# Recognition of a DUF6978 family protein by a minibinder

The target is a DUF6978 family protein from Lactococcus lactis, or possibly one domain of it.

Target sequence: MPETVYFQQLLEMIKTFQETYIELPLIRNQKRCEVISKYDENEKFVLIINRKGNKNLKNLSFLINSRTHGKRMVRLDMNGAPHDNPDGELIPTPHIHIHDEKHLDGRIAIPLENVTDKELIDELYESMLFFLDYNSIEVDGINFVQGLEV

Starting binder, 71 residues: RRVPVREADFRRLMRRALERGGENGLALMDALHAQMLRASDDPAMRARAREIYEAYRRRLEARIEAERRAQ

Predicted starting complex, target first:
Amino acid sequence: MPETVYFQQLLEMIKTFQETYIELPLIRNQKRCEVISKYDENEKFVLIINRKGNKNLKNLSFLINSRTHGKRMVRLDMNGAPHDNPDGELIPTPHIHIHDEKHLDGRIAIPLENVTDKELIDELYESMLFFLDYNSIEVDGINFVQGLEV
Amino acid sequence: RRVPVREADFRRLMRRALERGGENGLALMDALHAQMLRASDDPAMRARAREIYEAYRRRLEARIEAERRAQ
């Protein structure tokens, strides 16, 4: 099976959270969630919702990796520094890294507007919902809860 | 393995592979169907999934052939 098709299978397989309540990260923090394939218990993933950043209080990125295969899959950067593509082009945020062969295992960033027609705001919840859907992660029955600043 | 395969989920998988298109879309359909067969030992669901898979595969094959002829 071609590597491109194999990556696409991992991307498209339906995934579920292990919990029904997910507390979203506060500013400067991250949340790491265990995610598994709904129909293949051997396919395990980690989802990271990242707001860390000493110099950028608005930092927002999302990552998903295959734990089973030890492979990076997708990273979405909603803000932050532009990415230098191998061809010399500078790709501003928001942009997405896809770790397939076509995109040189994530070394090529794609402007987010090339991936979706949606007008995504630089906001945690709507950006998260896009990322979850892009990676085929079910949200039915999941309660996403904002953390309280203390 | 413990969760019964839902027809709606399998239709979604076939639709996503159709949207990808081309020879890679066909290969993805085949891989996803094989994965569903490994996940389900219910004969009725396996038969239903085969019907769905064959219908989607024919749609994509026809699209690929039409694109070749238009070239």

The site combines a helical face, bearing target V5, Q8, Q9 and E12, with loops carrying I14, K38 and Y39. The binder meets it with its opening loop and first two helices. All structures and changes in binding described here come from computation, not experiment. Each mutant is compared with the parent sequence, the best design so far.

## 1. P4A+D9L

Binder P4 only grazes target Y39, whereas D9 lies against target I14 and Y39, hydrogen-bonds to Y39 and forms a salt bridge with K38, close to the like-charged E138. Replacing both is computed to be strongly unfavorable, and no reliable bound arrangement emerges. Leucine cannot make the polar bonds of aspartate, though losing the proline may also matter.

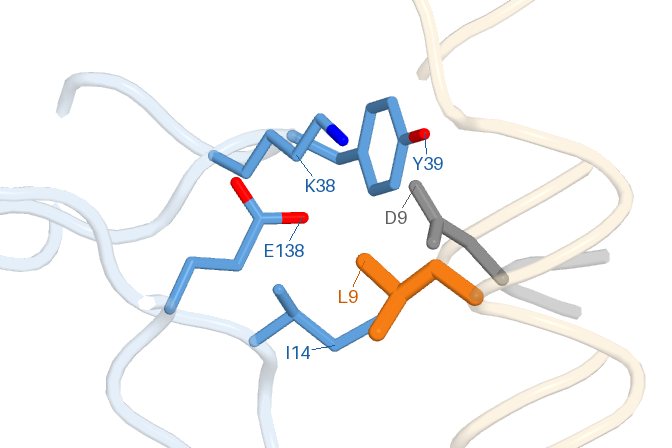
D9L overlaid on the parent pose near target I14, K38, Y39 and E138, with the old side chain gray, the new one orange and target residues blue. Only one of the repeated predictions is pictured each time, with dashes for its possible hydrogen bonds; the text follows the consensus of the predictions, so the two can differ.

## 2. Y53H+I64V

Binder Y53 and I64, in helix 3, have no persistent contact with the target. The mutant is more likely to bind, by the model, and becomes the parent sequence. Neither new residue engages the target either, so the contacts do not explain the gain.

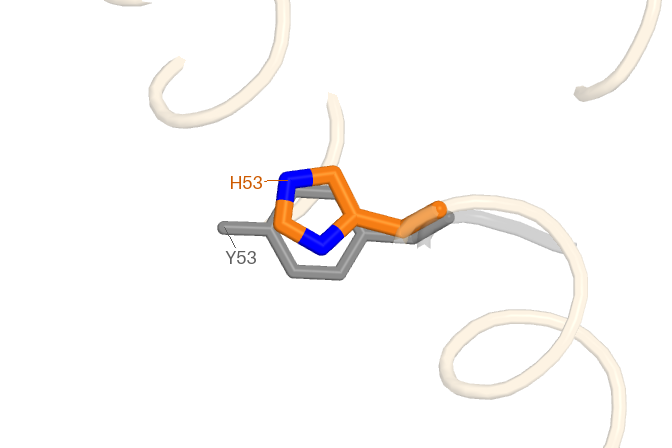
Y53H, with no target residue near enough to draw.

## 3. R12E+R20G

Binder R12, paired with target D133 at the start, now only brushes I14, D133 and S136. Binder R20 rests on target Q8 and forms a salt bridge with E12. These mutations are expected to hurt badly, leaving the placement uncertain. Plausibly, glutamate is repelled by D133, while glycine gives up the salt bridge and loosens helix 1.

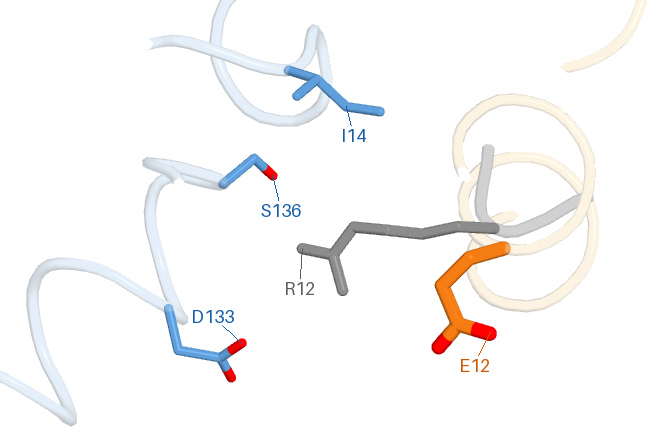
R12E overlaid on the parent pose beside target I14, D133 and S136.

## 4. N24D+Q35R

In helix 2, binder N24 lies against target V5, and Q35 skims target Q9, M13 and D40. The model finds this mutant far less likely to bind and cannot place it with confidence. Either new charge could be costly beside a nonpolar side chain, even with D40 near the arginine.

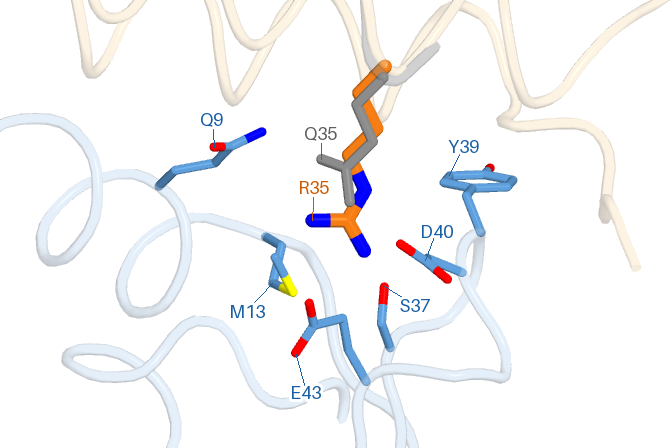
Q35R overlaid on the parent pose among target Q9, M13, S37, Y39, D40 and E43.

## 5. D9E+R16W

Binder D9 bonds to target K38 and Y39, while binder R16 leans on target E12 in a salt bridge. The computed effect is highly unfavorable, with no dependable pose. Glutamate keeps the charge but may overreach its partners, and tryptophan cannot form the salt bridge.

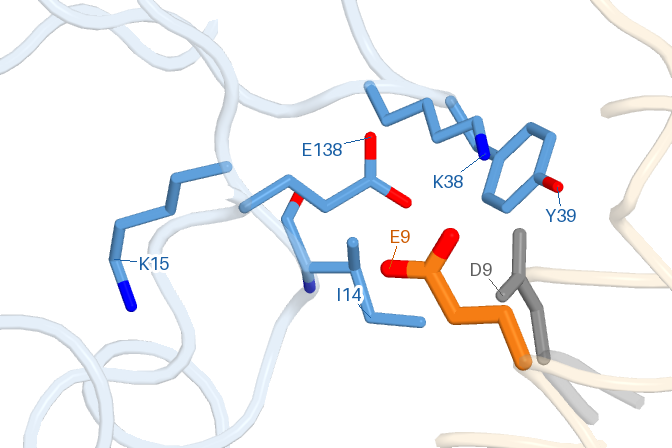
D9E overlaid on the parent pose near target I14, K15, K38, Y39 and E138.

## 6. R16T

This mutation alone tests binder R16 and its ion pair with target E12. It is expected to hurt greatly. Threonine still touches E12, but the salt bridge is gone, and a new hydrogen bond from binder Q35 to target D40 does not compensate. A long, positive side chain appears important here, which may also account for part of the previous result.

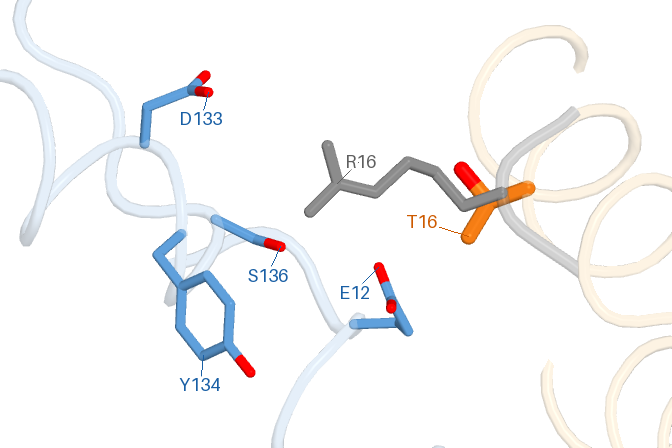
R16T with target E12, D133, Y134 and S136.

## 7. D9P+R16A

Binder D9 and R16 hold salt bridges to target K38 and E12, respectively. Their replacement is computed to be very unfavorable, and no convincing complex forms. Neither new residue is charged, and proline may additionally distort helix 1.

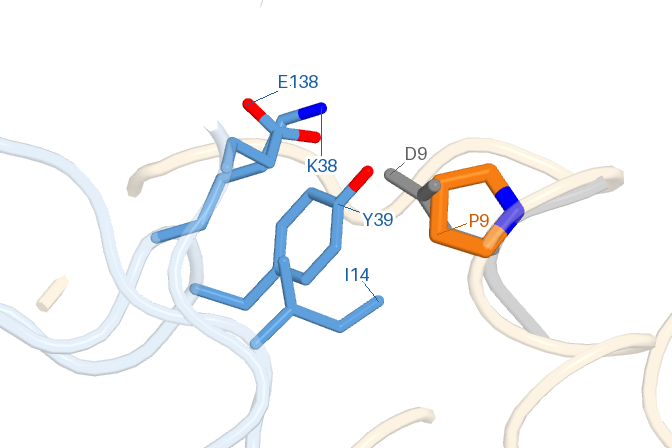
D9P overlaid on the parent pose beside target I14, K38, Y39 and E138.

## 8. V3I+L13K

Binder V3 sits against target Y39, and binder L13 against target I14. By the model, binding becomes much less likely, with no well-defined pose. Lysine may bring an unpaired charge next to I14, or isoleucine may crowd Y39; the pair cannot separate these possibilities.

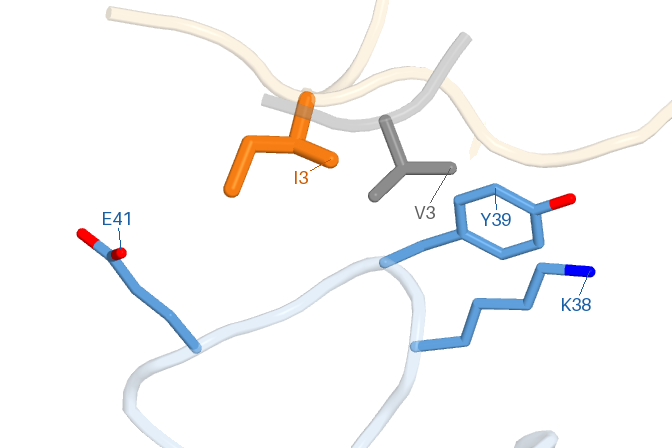
V3I overlaid on the parent pose near target K38, Y39 and E41.

## 9. A31L+Q35N

Binder A31 lightly touches target M1 and Q9, and binder Q35 is in glancing contact with Q9, M13 and D40. The mutations are expected to hurt severely, and the binder's position is unresolved. Leucine may be too large for the gap, while asparagine is shorter than glutamine and less suited to a helix.

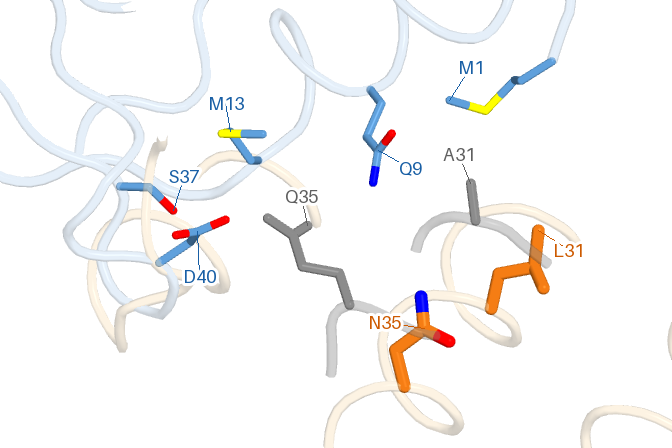
A31L+Q35N overlaid on the parent pose with target M1, Q9, M13, S37 and D40.

## 10. D9Q+R12L

Binder D9 pairs with target K38 and Y39, while R12 sits loosely by target I14, D133 and S136. This combination is computed to be sharply unfavorable and yields no trustworthy pose. Glutamine can hydrogen-bond but lacks the charge to pair with K38, and leucine offers nothing polar to D133 or S136.

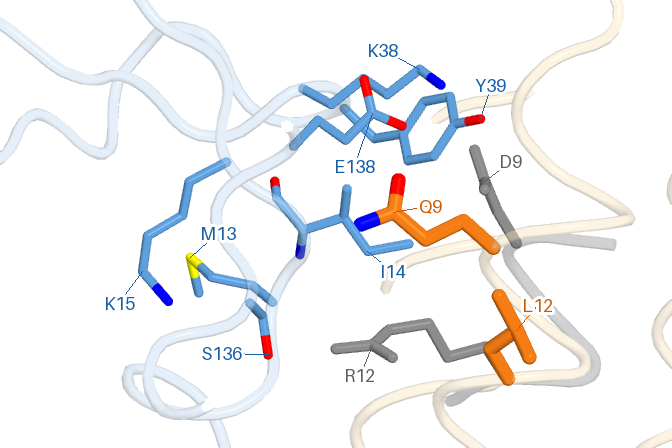
D9Q+R12L overlaid on the parent pose among target M13, I14, K15, K38, Y39, S136 and E138.

## 11. R16H+Q35W

Binder R16 supplies a salt bridge to target E12, and Q35 only skirts target Q9, M13 and D40. The mutant is far less likely to bind, by the model, which finds no secure placement. Histidine, short and mostly neutral, is probably a poor substitute for arginine, and tryptophan may add crowding.

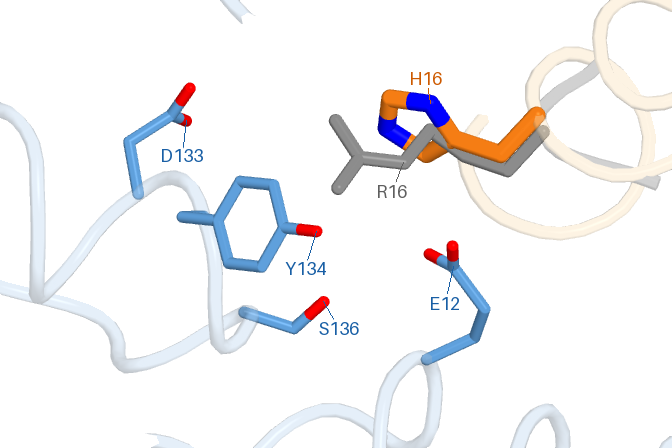
R16H overlaid on the parent pose near target E12, D133, Y134 and S136.

## 12. A27L+Q35M

Binder A27 touches target V5, while Q35 makes marginal contact with target Q9, M13 and D40. The change is computed to be favorable, and both mutations enter the parent sequence. L27 reaches target P2 as well as V5, and M35 settles against M13 and D40. Both seem to extend nonpolar contact, with flexible, unbranched methionine able to follow the surface, but their separate contributions are unknown.

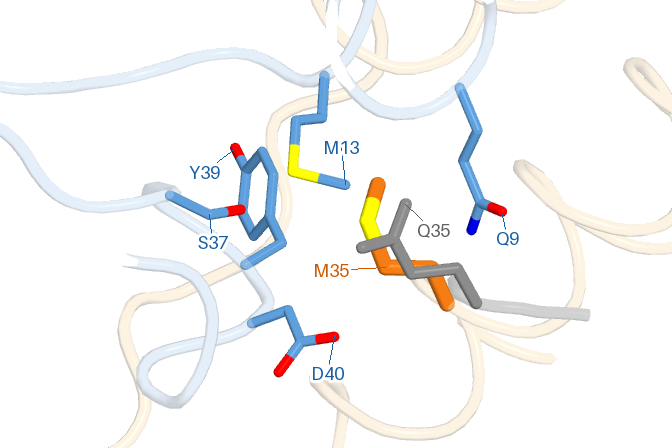
Q35M with target Q9, M13, S37, Y39 and D40.

## 13. V3A+L28I

Binder V3 rests on target Y39, and binder L28 spans target Q8 and Q9. These modest substitutions are expected to hurt a great deal. A3 scarcely reaches Y39, and I28 keeps Q8 but loses Q9. The likely cost is poorer packing, from a shorter side chain at one position and a shifted branch at the other.

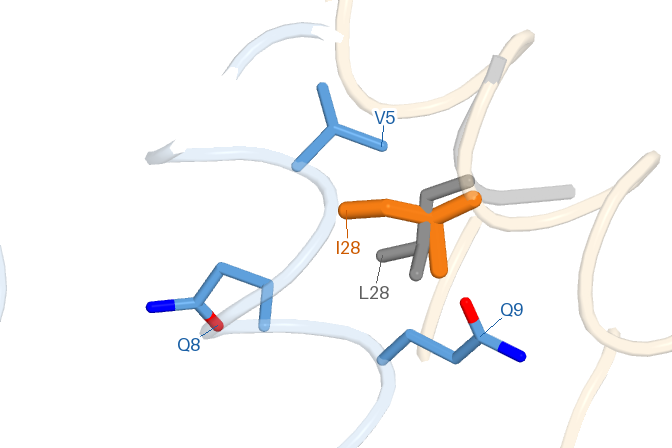
L28I beside target V5, Q8 and Q9.

## 14. L13Q

Binder L13 makes a nonpolar contact with target I14. Glutamine here is expected to help, and it is carried into the parent sequence. Q13 trades that contact for a hydrogen bond to the backbone of target E12. Elsewhere, binder R12 meets target S136, R16 hydrogen-bonds to the Y134 backbone and L28 gains V5, while binder M35 and M36 lose contact with target D40 and Y39, respectively. The neutral amide probably satisfies a backbone group that leucine cannot, letting the binder reseat without the extra charge of the lysine tried earlier.

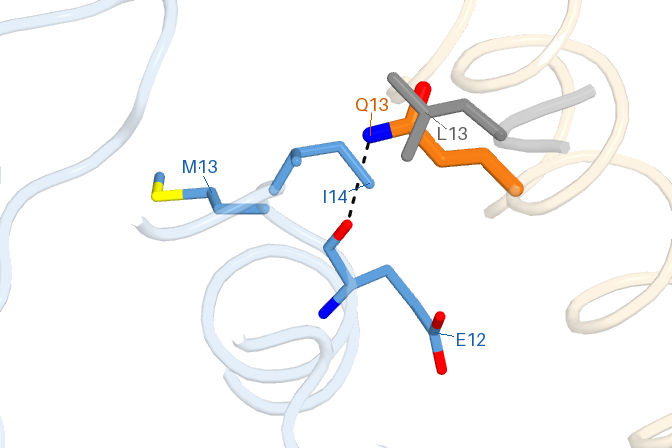
L13Q with target E12, M13 and I14.

## 15. A31V+M35W

Binder A31 now lies against target Q9, and M35 against Q9 and M13. The computed result is strongly unfavorable, without a credible bound pose. Both replacements add bulk where the surfaces already meet, which suggests overcrowding.

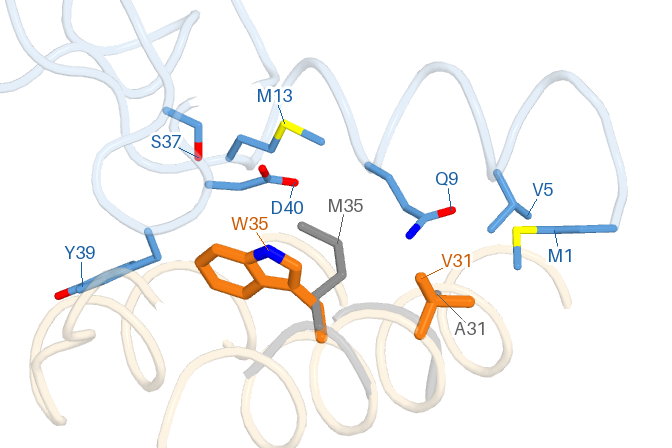
A31V+M35W overlaid on the parent pose among target M1, V5, Q9, M13, S37, Y39 and D40.

## 16. L26R+M35H

Binder L26 has no lasting target contact, whereas M35 covers target Q9 and M13. The model makes this mutant much less likely to bind and leaves its orientation in doubt. A rigid, polar ring may fit M13 less well than methionine does, and L26R could disturb the binder's own fold.

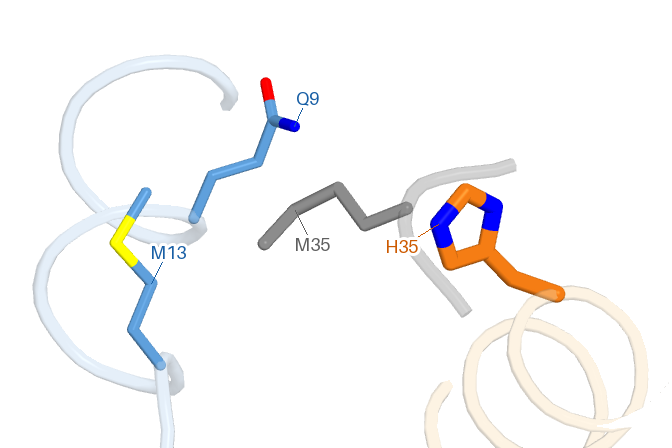
M35H overlaid on the parent pose beside target Q9 and M13.

## What the target favors

The best design is mutant 14, which carries L13Q+A27L+Q35M+Y53H+I64V. It is predicted to bind far better than the starting binder, with a confidently modelled interface.

Final sequence: RRVPVREADFRRQMRRALERGGENGLLLMDALHAMMLRASDDPAMRARAREIHEAYRRRLEARVEAERRAQ

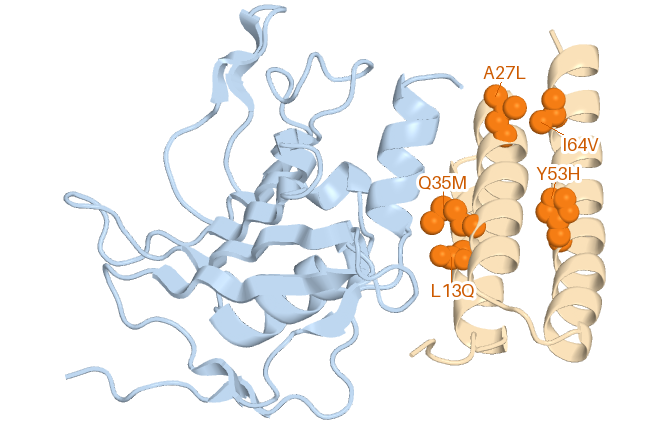
The final complex, with the target pale blue, the binder pale orange and side chains that differ from the start as orange spheres.

The predictions favor a helix 1 with well-matched polar groups. Binder R16, the clearest single requirement, joins R20 in pairing with target E12, while binder R12 engages target D133 and S136. Position 13 benefits from a neutral amide that reaches the target backbone. Aspartate at binder position 9 serves target K38 and Y39; every mutant replacing it fares much worse, though each carries a second mutation.

On either side, the predictions favor fitted nonpolar contact: binder V3 and V5 on target Y39, L27 on P2 and V5, L28 on V5, Q8 and Q9, and a small A31 and flexible M35 by Q9 and M13. They argue against removing the salt bridges, adding charge beside nonpolar target residues, enlarging position 31 or placing a ring at 35, with the caution that most of this evidence comes from paired mutations.